Mutations in a nanobody against a Flavobacteriaceae death domain-containing protein

Our target is a death domain-containing protein from Flavobacteriaceae, possibly a single domain of it: MGRILFYLIVFILLGSCKQQASTEAVIEKAEEFFSVDSLPKPNEINDQALTILKEWQEFNGLETTFESLYRVANREDLELVIEDLIEKQKTLEASTYPTTFDKPQIKSRQKVFKTYILKTKGNLEYRSGTKASTIEMINAYNAFRNQFNVIVNSQLDTTLILSE

Our starting nanobody, numbered sequentially along its chain, is: QLQLVESGGGLVQAGGSLRLSCTASGRTFTMGWFRQGPGKEREFVALIRVYFSQKYYADSVKGRFTISRDNAKNTLYLQMNSLKSEDTAVYYCAAGSSFSDDDSDYDYWGKGTRVTVSS

Backbone model:
Amino acid sequence: MGRILFYLIVFILLGSCKQQASTEAVIEKAEEFFSVDSLPKPNEINDQALTILKEWQEFNGLETTFESLYRVANREDLELVIEDLIEKQKTLEASTYPTTFDKPQIKSRQKVFKTYILKTKGNLEYRSGTKASTIEMINAYNAFRNQFNVIVNSQLDTTLILSE
Amino acid sequence: QLQLVESGGGLVQAGGSLRLSCTASGRTFTMGWFRQGPGKEREFVALIRVYFSQKYYADSVKGRFTISRDNAKNTLYLQMNSLKSEDTAVYYCAAGSSFSDDDSDYDYWGKGTRVTVSS
């Protein structure tokens, strides 16, 4: 009589382990959404480059769309920004580049940025690694923005060399 | 819906300094300062991109004026140093979505604050 009751109590105690697995799964799902306040910001473009870039409408359209990334509140907002970035990047590629910036180095930075836009689109679809790929995309965009600074500074150096 | 309220205008001696403030009721992508002198068209002074912290100045104010923003207070500033009589104007705070020195690209405007620089 007592041994059978003991085995029934132990069996009931073993059945309680299932409850913890459900709690851990819920915690993992909650981590897929991230705060945009934690995202890095792009570096500044210098005044010499800005004077040229302010007349390049397609670049300014891309900048406005990228800036809207910092206002997304959920995954669906980020999906809309990513689709708009794809469109704006295509529009930029098809545009007339300012002579100063019609350079292989600019176009190479654009291709890297495009790669990380598409990586982030893929990660959104599979709900995996979206924050990490968003940070990579921001870093690629910052390198693209900084390339304008590099070009205007190197053109000054070249002009000084040739004039001597 | 977005409301912009300027303050800090007044009378100042040439060579002096003044700081303008503009409080916004919400956030936008670009904020800027424009001014209109007596008998003149409204002209660009400075802008800041809110999320990029990128600044741009009219040539006539470079080195003398500094635009800045306090994001916690939704407040735009214009620090004006080494003031000249030609800086006499009504100064307007403006907000829009584009990087632009063209006033037609700004959707929201304050009522202005008057700055008078006496010689």
């Amino acid at each position: 009589m007592g041994r059978i009751l003991f085995y029934l109590i132990v069996f009931i105690l073993l059945g309680s382990c299932k409850q913890q697995a459900s709690t851990e799964a819920v915690i993992e799902k909650a981590e897929e959404f991230f705060s945009v306040d934690s995202l890095p910001k792009p570096n500044e473009i210098n005044d010499q480059a800005l004077t040229i870039l302010k007349e390049w409408q397609e670049f300014n359209g891309l900048e406005t769309t990228f800036e809207s990334l910092y206002r997304v509140a959920n995954r669906e907002d980020l999906e809309l920004v990513i689709e708009d970035l794809i469109e704006k990047q295509k529009t930029l590629e098809a545009s007339t580049y300012p002579t100063t910036f019609d350079k292989p180095q600019i176009k190479s930075r654009q291709k890297v940025f495009k790669t990380y836009i598409l990586k982030t689109k893929g990660n959104l679809e599979y709900r995996s690694g979206t924050k990490a790929s968003t940070i990579e995309m921001i870093n690629a965009y910052n390198a693209f923005r900084n390339q304008f600074n590099v070009i205007v500074n190197s053109q000054l150096d070249t002009t000084l060399i040739l004039s001597e | 819906q977005l409301q912009l309220v300027e303050s800090g205008g007044g009378l100042v001696q040439a060579g002096g300094s003044l700081r303008l403030s503009c409080t916004a009721s919400g956030r936008t992508f670009t904020m800027g300062w424009f001014r209109q002198g007596p008998g003149k068209e409204r002209e660009f002074v400075a802008l800041i991109r809110v999320y990029f912290s990128q600044k741009y100045y009219a040539d006539s104010v470079k080195g003398r004026f500094t635009i800045s923003r306090d994001n916690a207070k939704n407040t735009l500033y214009l620090q004006m140093n080494s003031l000249k009589s030609e800086d006499t104007a009504v100064y307007y705070c403006a907000a829009g979505s584009s990087f632009s020195d063209d006033d037609s690209d700004y959707d929201y405007w304050g009522k202005g604050t008057r700055v008078t620089v006496s010689s």

However plausible they look, the structures and binding effects here are all computed, not measured.

1. As far as predicted binding goes, pairing the mutations Y51F and F52L is neutral. Without the hydroxyl, binder residue 51 keeps its backbone hydrogen bond to target E67 and still rests against E67, Y70 and R71. Leucine 52 retains target P42, F66 and E67 but loses E63. The starting design remains the template, our best design so far.

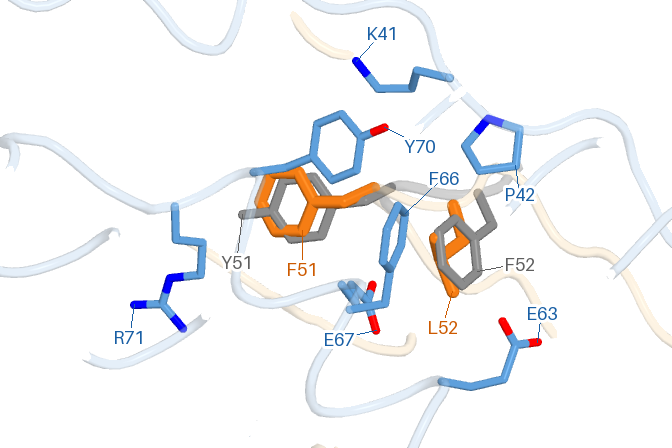
Y51F and F52L are shown with old side chains in gray, new ones in orange, and target residues, including P42, E67 and Y70, in blue. Here and below, any dashes link polar atoms that lie close in one sampled model; the text goes by what most predictions agree on, which may be fewer bonds.

2. In the Y51L, S97T variant, predicted binding is about as strong as in the template. Leucine 51 gives up target R71 and the backbone hydrogen bond to E67, but reaches K41. Threonine 97 preserves the backbone hydrogen bond to target T64. An aromatic ring at 51 seems dispensable here, and the template stays.

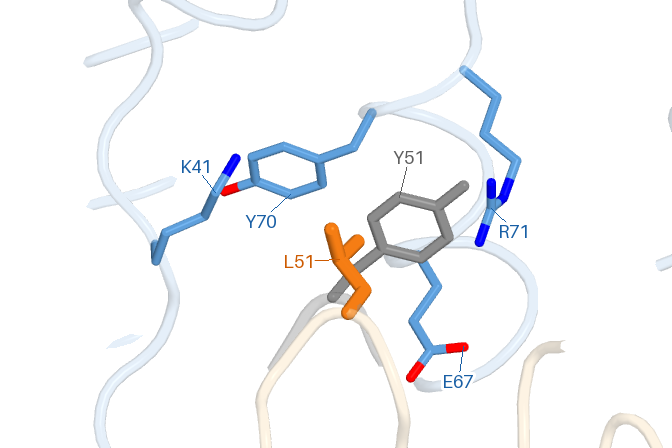
Y51L is shown with target K41, E67, Y70 and R71.

3. Here is the binder carrying D101W, which is predicted to roughly match the template. Tryptophan replaces a salt bridge to target K54 with packing against the same lysine. Elsewhere, binder R49 gains a salt bridge to target E63, while binder F29 and Y51 lose contacts. These shifts may cancel out, and the mutation is not kept.

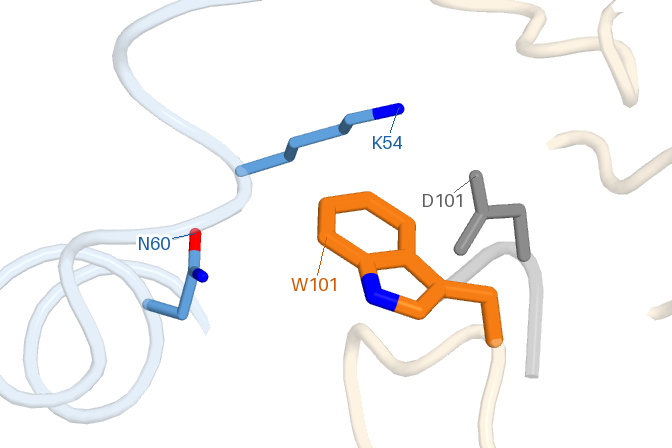
D101W is shown with target K54 and N60.

4. For predicted binding, F52K with S97L is highly detrimental. In the template, F52 lies against target P42, E63, F66 and E67, and the S97 backbone bonds to target T64. The variant cannot be placed reliably on the target. Burying a charge beside proline and phenylalanine may be costly, but either mutation could be responsible.

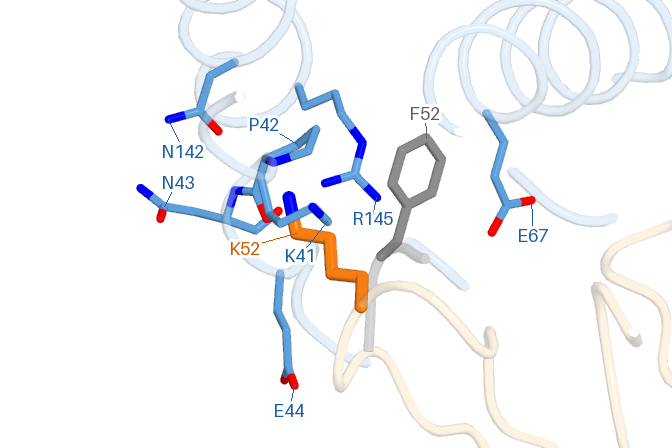
F52K is overlaid on the template's pose, near target P42, E44, E67 and R145.

5. In the F52L variant, predicted binding is stronger than in the template. Leucine touches target P42, E63, F66 and E67 just as phenylalanine does, and binder S97 loses its hydrogen bond to target T64, so the contacts do not explain the gain. Perhaps the smaller hydrophobic side chain fits more easily, a benefit that Y51F may mask in the first variant. This becomes the template.

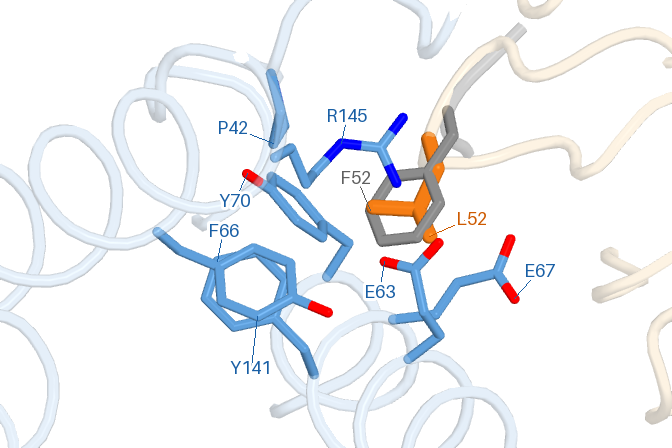
F52L is shown with target P42, E63, F66 and E67.

6. Next comes the binder carrying S53L and D101G, which is predicted to bind far less well than the template. Binder S53 only grazes target K41 and E44, while binder D101 forms a salt bridge with target K54. After mutation, no dependable arrangement emerges. Since D101W loses that bridge harmlessly, crowding by leucine is a suspect, though glycine could also loosen the binder's loop.

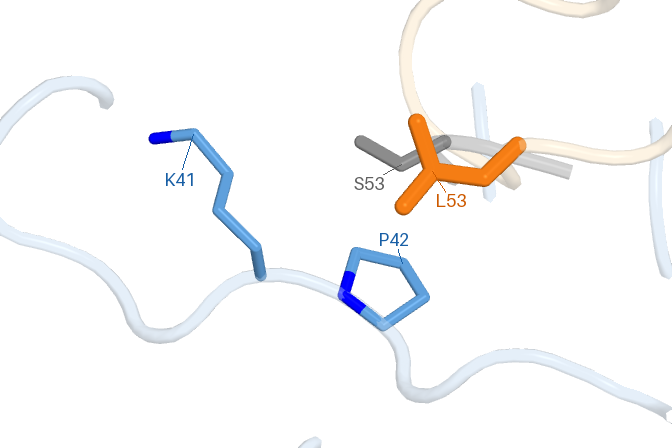
S53L is shown with target K41 and P42.

7. As far as modelled binding goes, L52Y is strongly detrimental. Tyrosine adds hydrogen bonds to target E63 but loses leucine's contact with F66. Binder R49 and V50 also lose hydrogen bonds, and binder Y51 leaves target Y70. Accommodating the larger, more polar side chain apparently disturbs its neighbours.

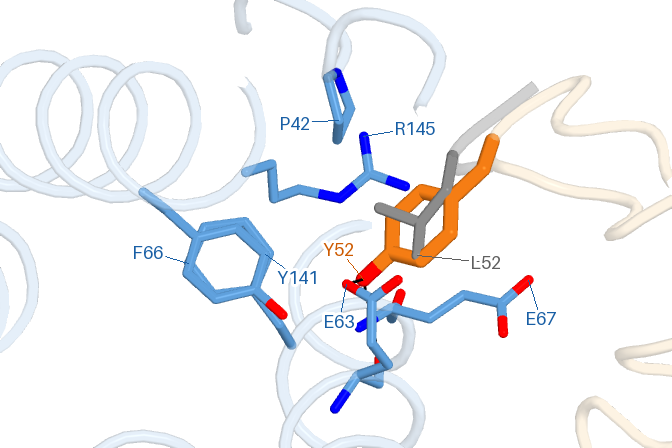
L52Y is shown with target P42, E63, F66 and E67.

8. In the K55R variant, the computed hold on the target is stronger than in the template. Residue 55 keeps its backbone hydrogen bond to target E44 and adds a salt bridge to it. Both side chains are positive, so arginine's longer reach and broad guanidinium group probably make the difference. K55R joins F52L in the template.

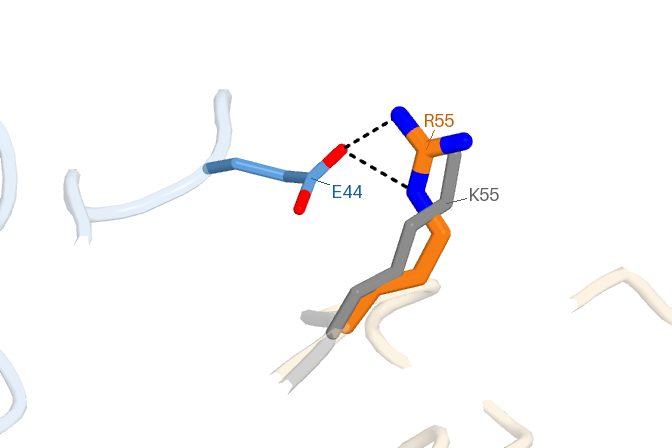
K55R is shown with target E44.

9. Here is the binder carrying Q54D, which underperforms the template in predicted binding. Aspartate keeps the hydrogen bond to the backbone of target I45 and turns glutamine's hydrogen bond with target R145 into a salt bridge. However, it puts negative charge near target E63, and binder R49 and R55 each lose a hydrogen bond. Those costs seem to outweigh the gains.

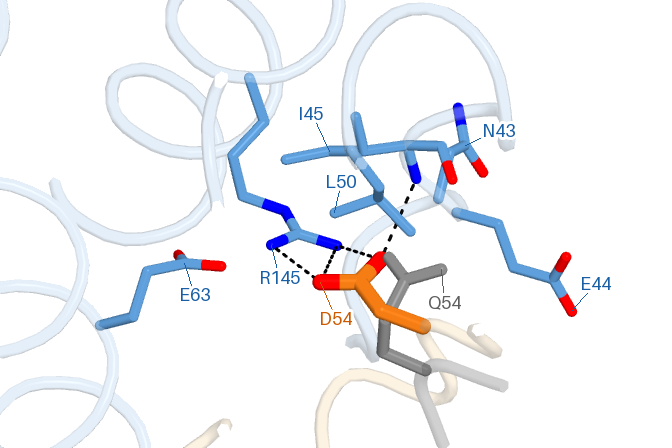
Q54D is shown with target I45, L50, E63 and R145.

10. For expected binding, R55H is detrimental. The backbone hydrogen bond to target E44 survives, but the side chain's salt bridge becomes an ordinary hydrogen bond. Histidine is shorter and mostly uncharged, which likely makes it a poorer partner for glutamate.

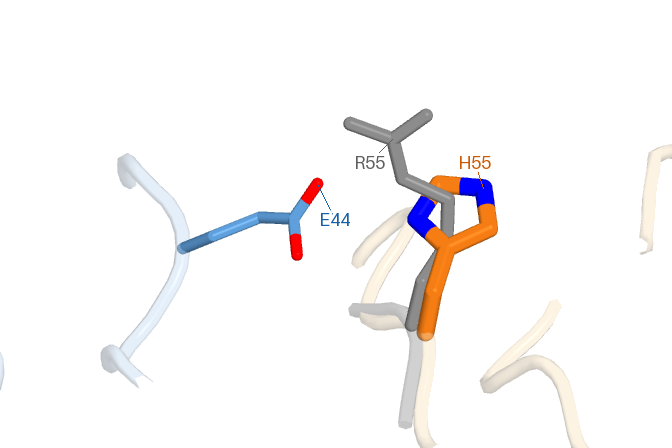
R55H is shown with target E44.

11. In the Y51W, D101K variant, predicted binding is stronger than in the template. Tryptophan leaves target E67 and R71 and lies against K41 and Y70. Lysine 101 loses the salt bridge to target K54 and finds no lasting partner. Meanwhile, binder R27 gains a salt bridge to target D37 and a hydrogen bond to the Y70 backbone, and the backbone of binder V50 bonds to target K41. This rearrangement may explain the gain, but neither mutation is tested alone. Both enter the template.

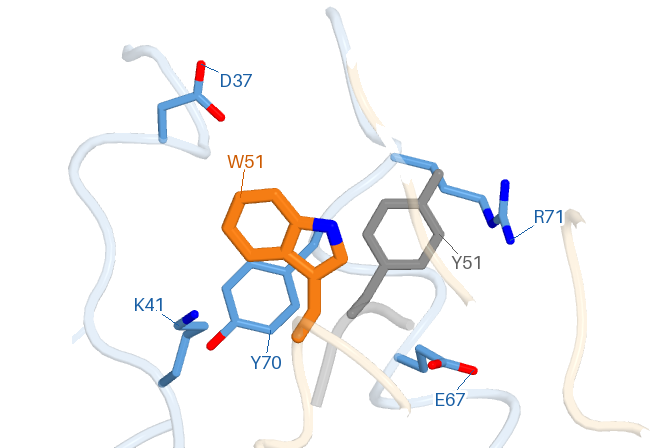
Y51W is shown with target D37, K41, E67, Y70 and R71.

12. Now take the binder carrying Q54E, which falls far below the template in predicted binding. Glutamine hydrogen-bonds to target R145 and the I45 backbone, whereas the glutamate variant yields no trustworthy complex. Glutamate has a similar shape, but its side chain cannot donate a hydrogen bond and, like aspartate, may be repelled by target E63.

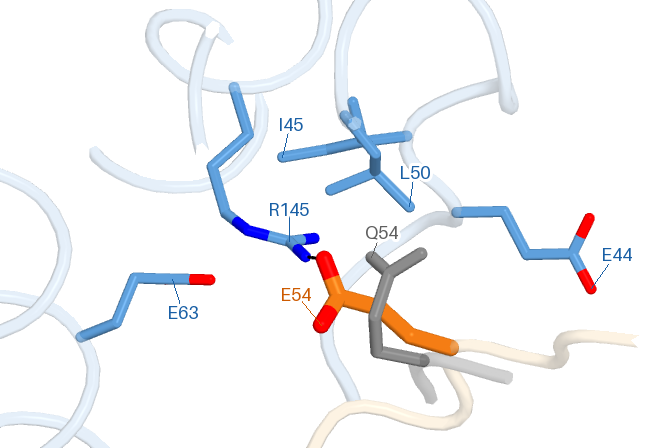
Q54E is shown with target I45, L50, E63 and R145.

13. As far as predicted binding goes, R49Q is severely detrimental. Arginine forms a salt bridge with target E67, which the shorter, neutral glutamine cannot do, and the binder's position becomes uncertain. That suggests the charge pair is an anchor.

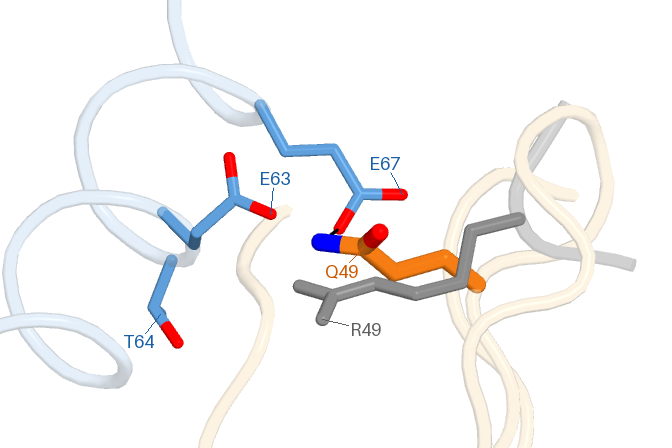
R49Q is shown with target E63, T64 and E67.

14. In the R49H, V50D variant, modelled binding is far weaker than in the template. There, R49 pairs with target E67 and the V50 backbone bonds to target K41; here, no reliable contacts can be read. Losing arginine could be enough, as R49Q suggests, so the effect of V50D remains unknown.

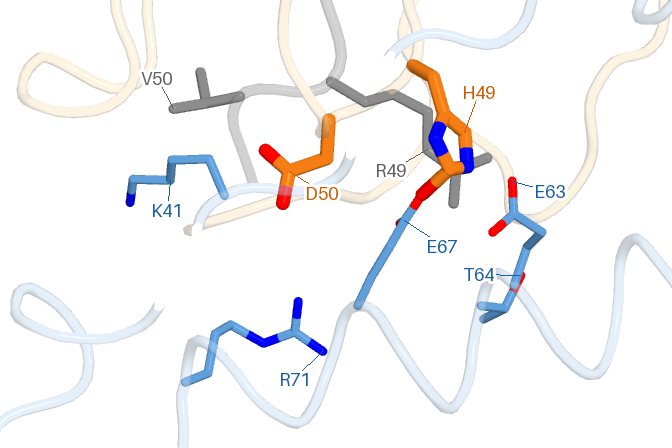
R49H and V50D are shown with target K41, E63 and E67.

15. Here is the binder carrying F29T, which is expected to bind much more weakly than the template. Phenylalanine sits against target Y70 and R71, while the threonine variant has no well-defined placement. A small polar side chain probably cannot replace the ring's broad packing surface.

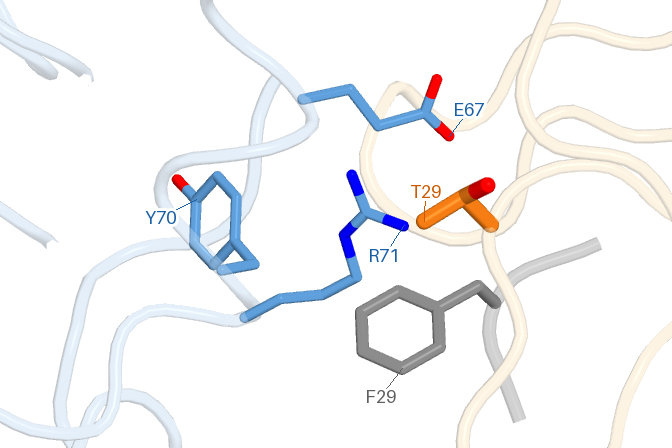
F29T is shown with target E67, Y70 and R71.

16. For computed binding, Q54F is highly detrimental. Glutamine combines packing against target I45 and L50 with hydrogen bonds to I45 and R145. With phenylalanine, no convincing complex forms. The ring is bulkier and lacks the amide's bonding groups, so unwanted charge seems not to be the only hazard at this position.

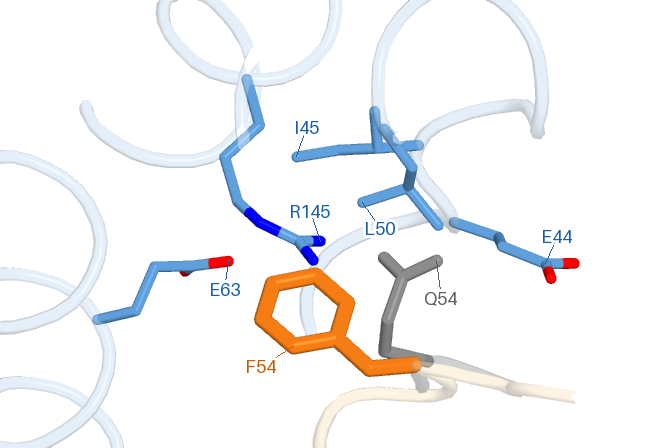
Q54F is overlaid on the template's pose, near target I45, L50 and R145.

17. In the R55K, Y56F variant, predicted binding is far weaker than in the template. Binder R55 forms a salt bridge with target E44, and binder Y56 leans on target L50, but the variant's contacts are unresolved. Earlier templates tolerate lysine at 55, and no target hydrogen bond is seen for the Y56 hydroxyl, so the size of the drop is unexplained.

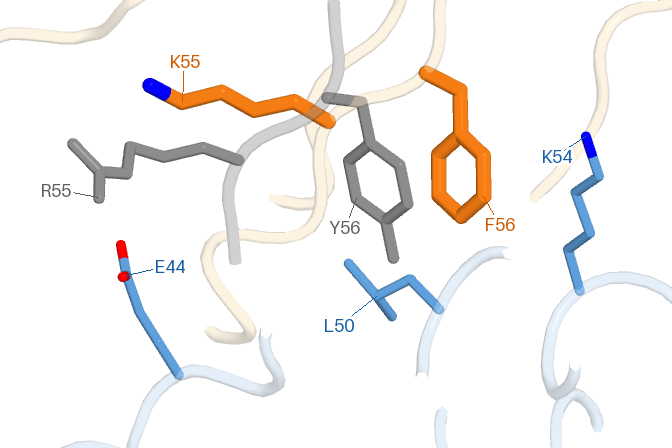
R55K and Y56F are shown with target E44, L50 and K54.

The best design overall is variant 11, which carries Y51W, F52L, K55R and D101K. Its interface is confidently modelled, and it is predicted to bind far better than the start.

Its sequence is: QLQLVESGGGLVQAGGSLRLSCTASGRTFTMGWFRQGPGKEREFVALIRVWLSQRYYADSVKGRFTISRDNAKNTLYLQMNSLKSEDTAVYYCAAGSSFSKDDSDYDYWGKGTRVTVSS

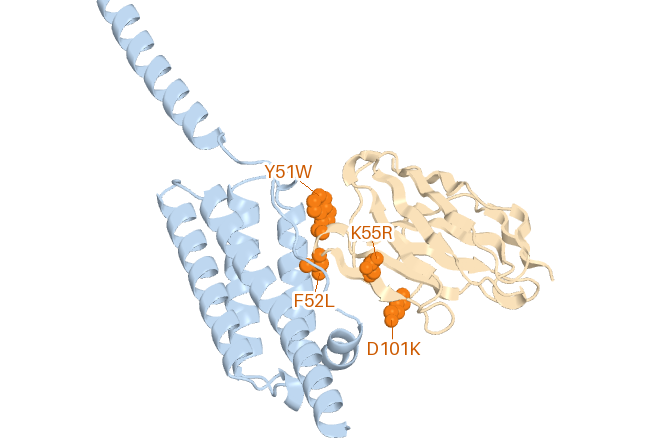
The whole final complex is shown with the target in pale blue, the binder in pale orange, and side chains that differ from the start as orange spheres.

So what does this target want from a binder? The predictions favor an interface built around binder residues 49 to 56, with arginines at 49 and 55 facing target E67 and E44. At 54 they favor neutral glutamine, which bonds to both target R145 and the I45 backbone. At 52, beside target E63 and E67, they prefer a medium-sized hydrophobic side chain, leucine.

Around target Y70, they favor phenylalanine at binder 29, with binder R27 reaching target D37 in the best design. Binder positions 51 and 101 are more permissive, and tryptophan and lysine there are supported only as a pair.

The predictions argue against replacing either arginine at 49 or 55, shrinking 29 to threonine, putting tyrosine at 52, or putting an acid or phenylalanine at 54. As L52Y and Q54D suggest, a new hydrogen bond or salt bridge may not pay off when the contacts around it suffer.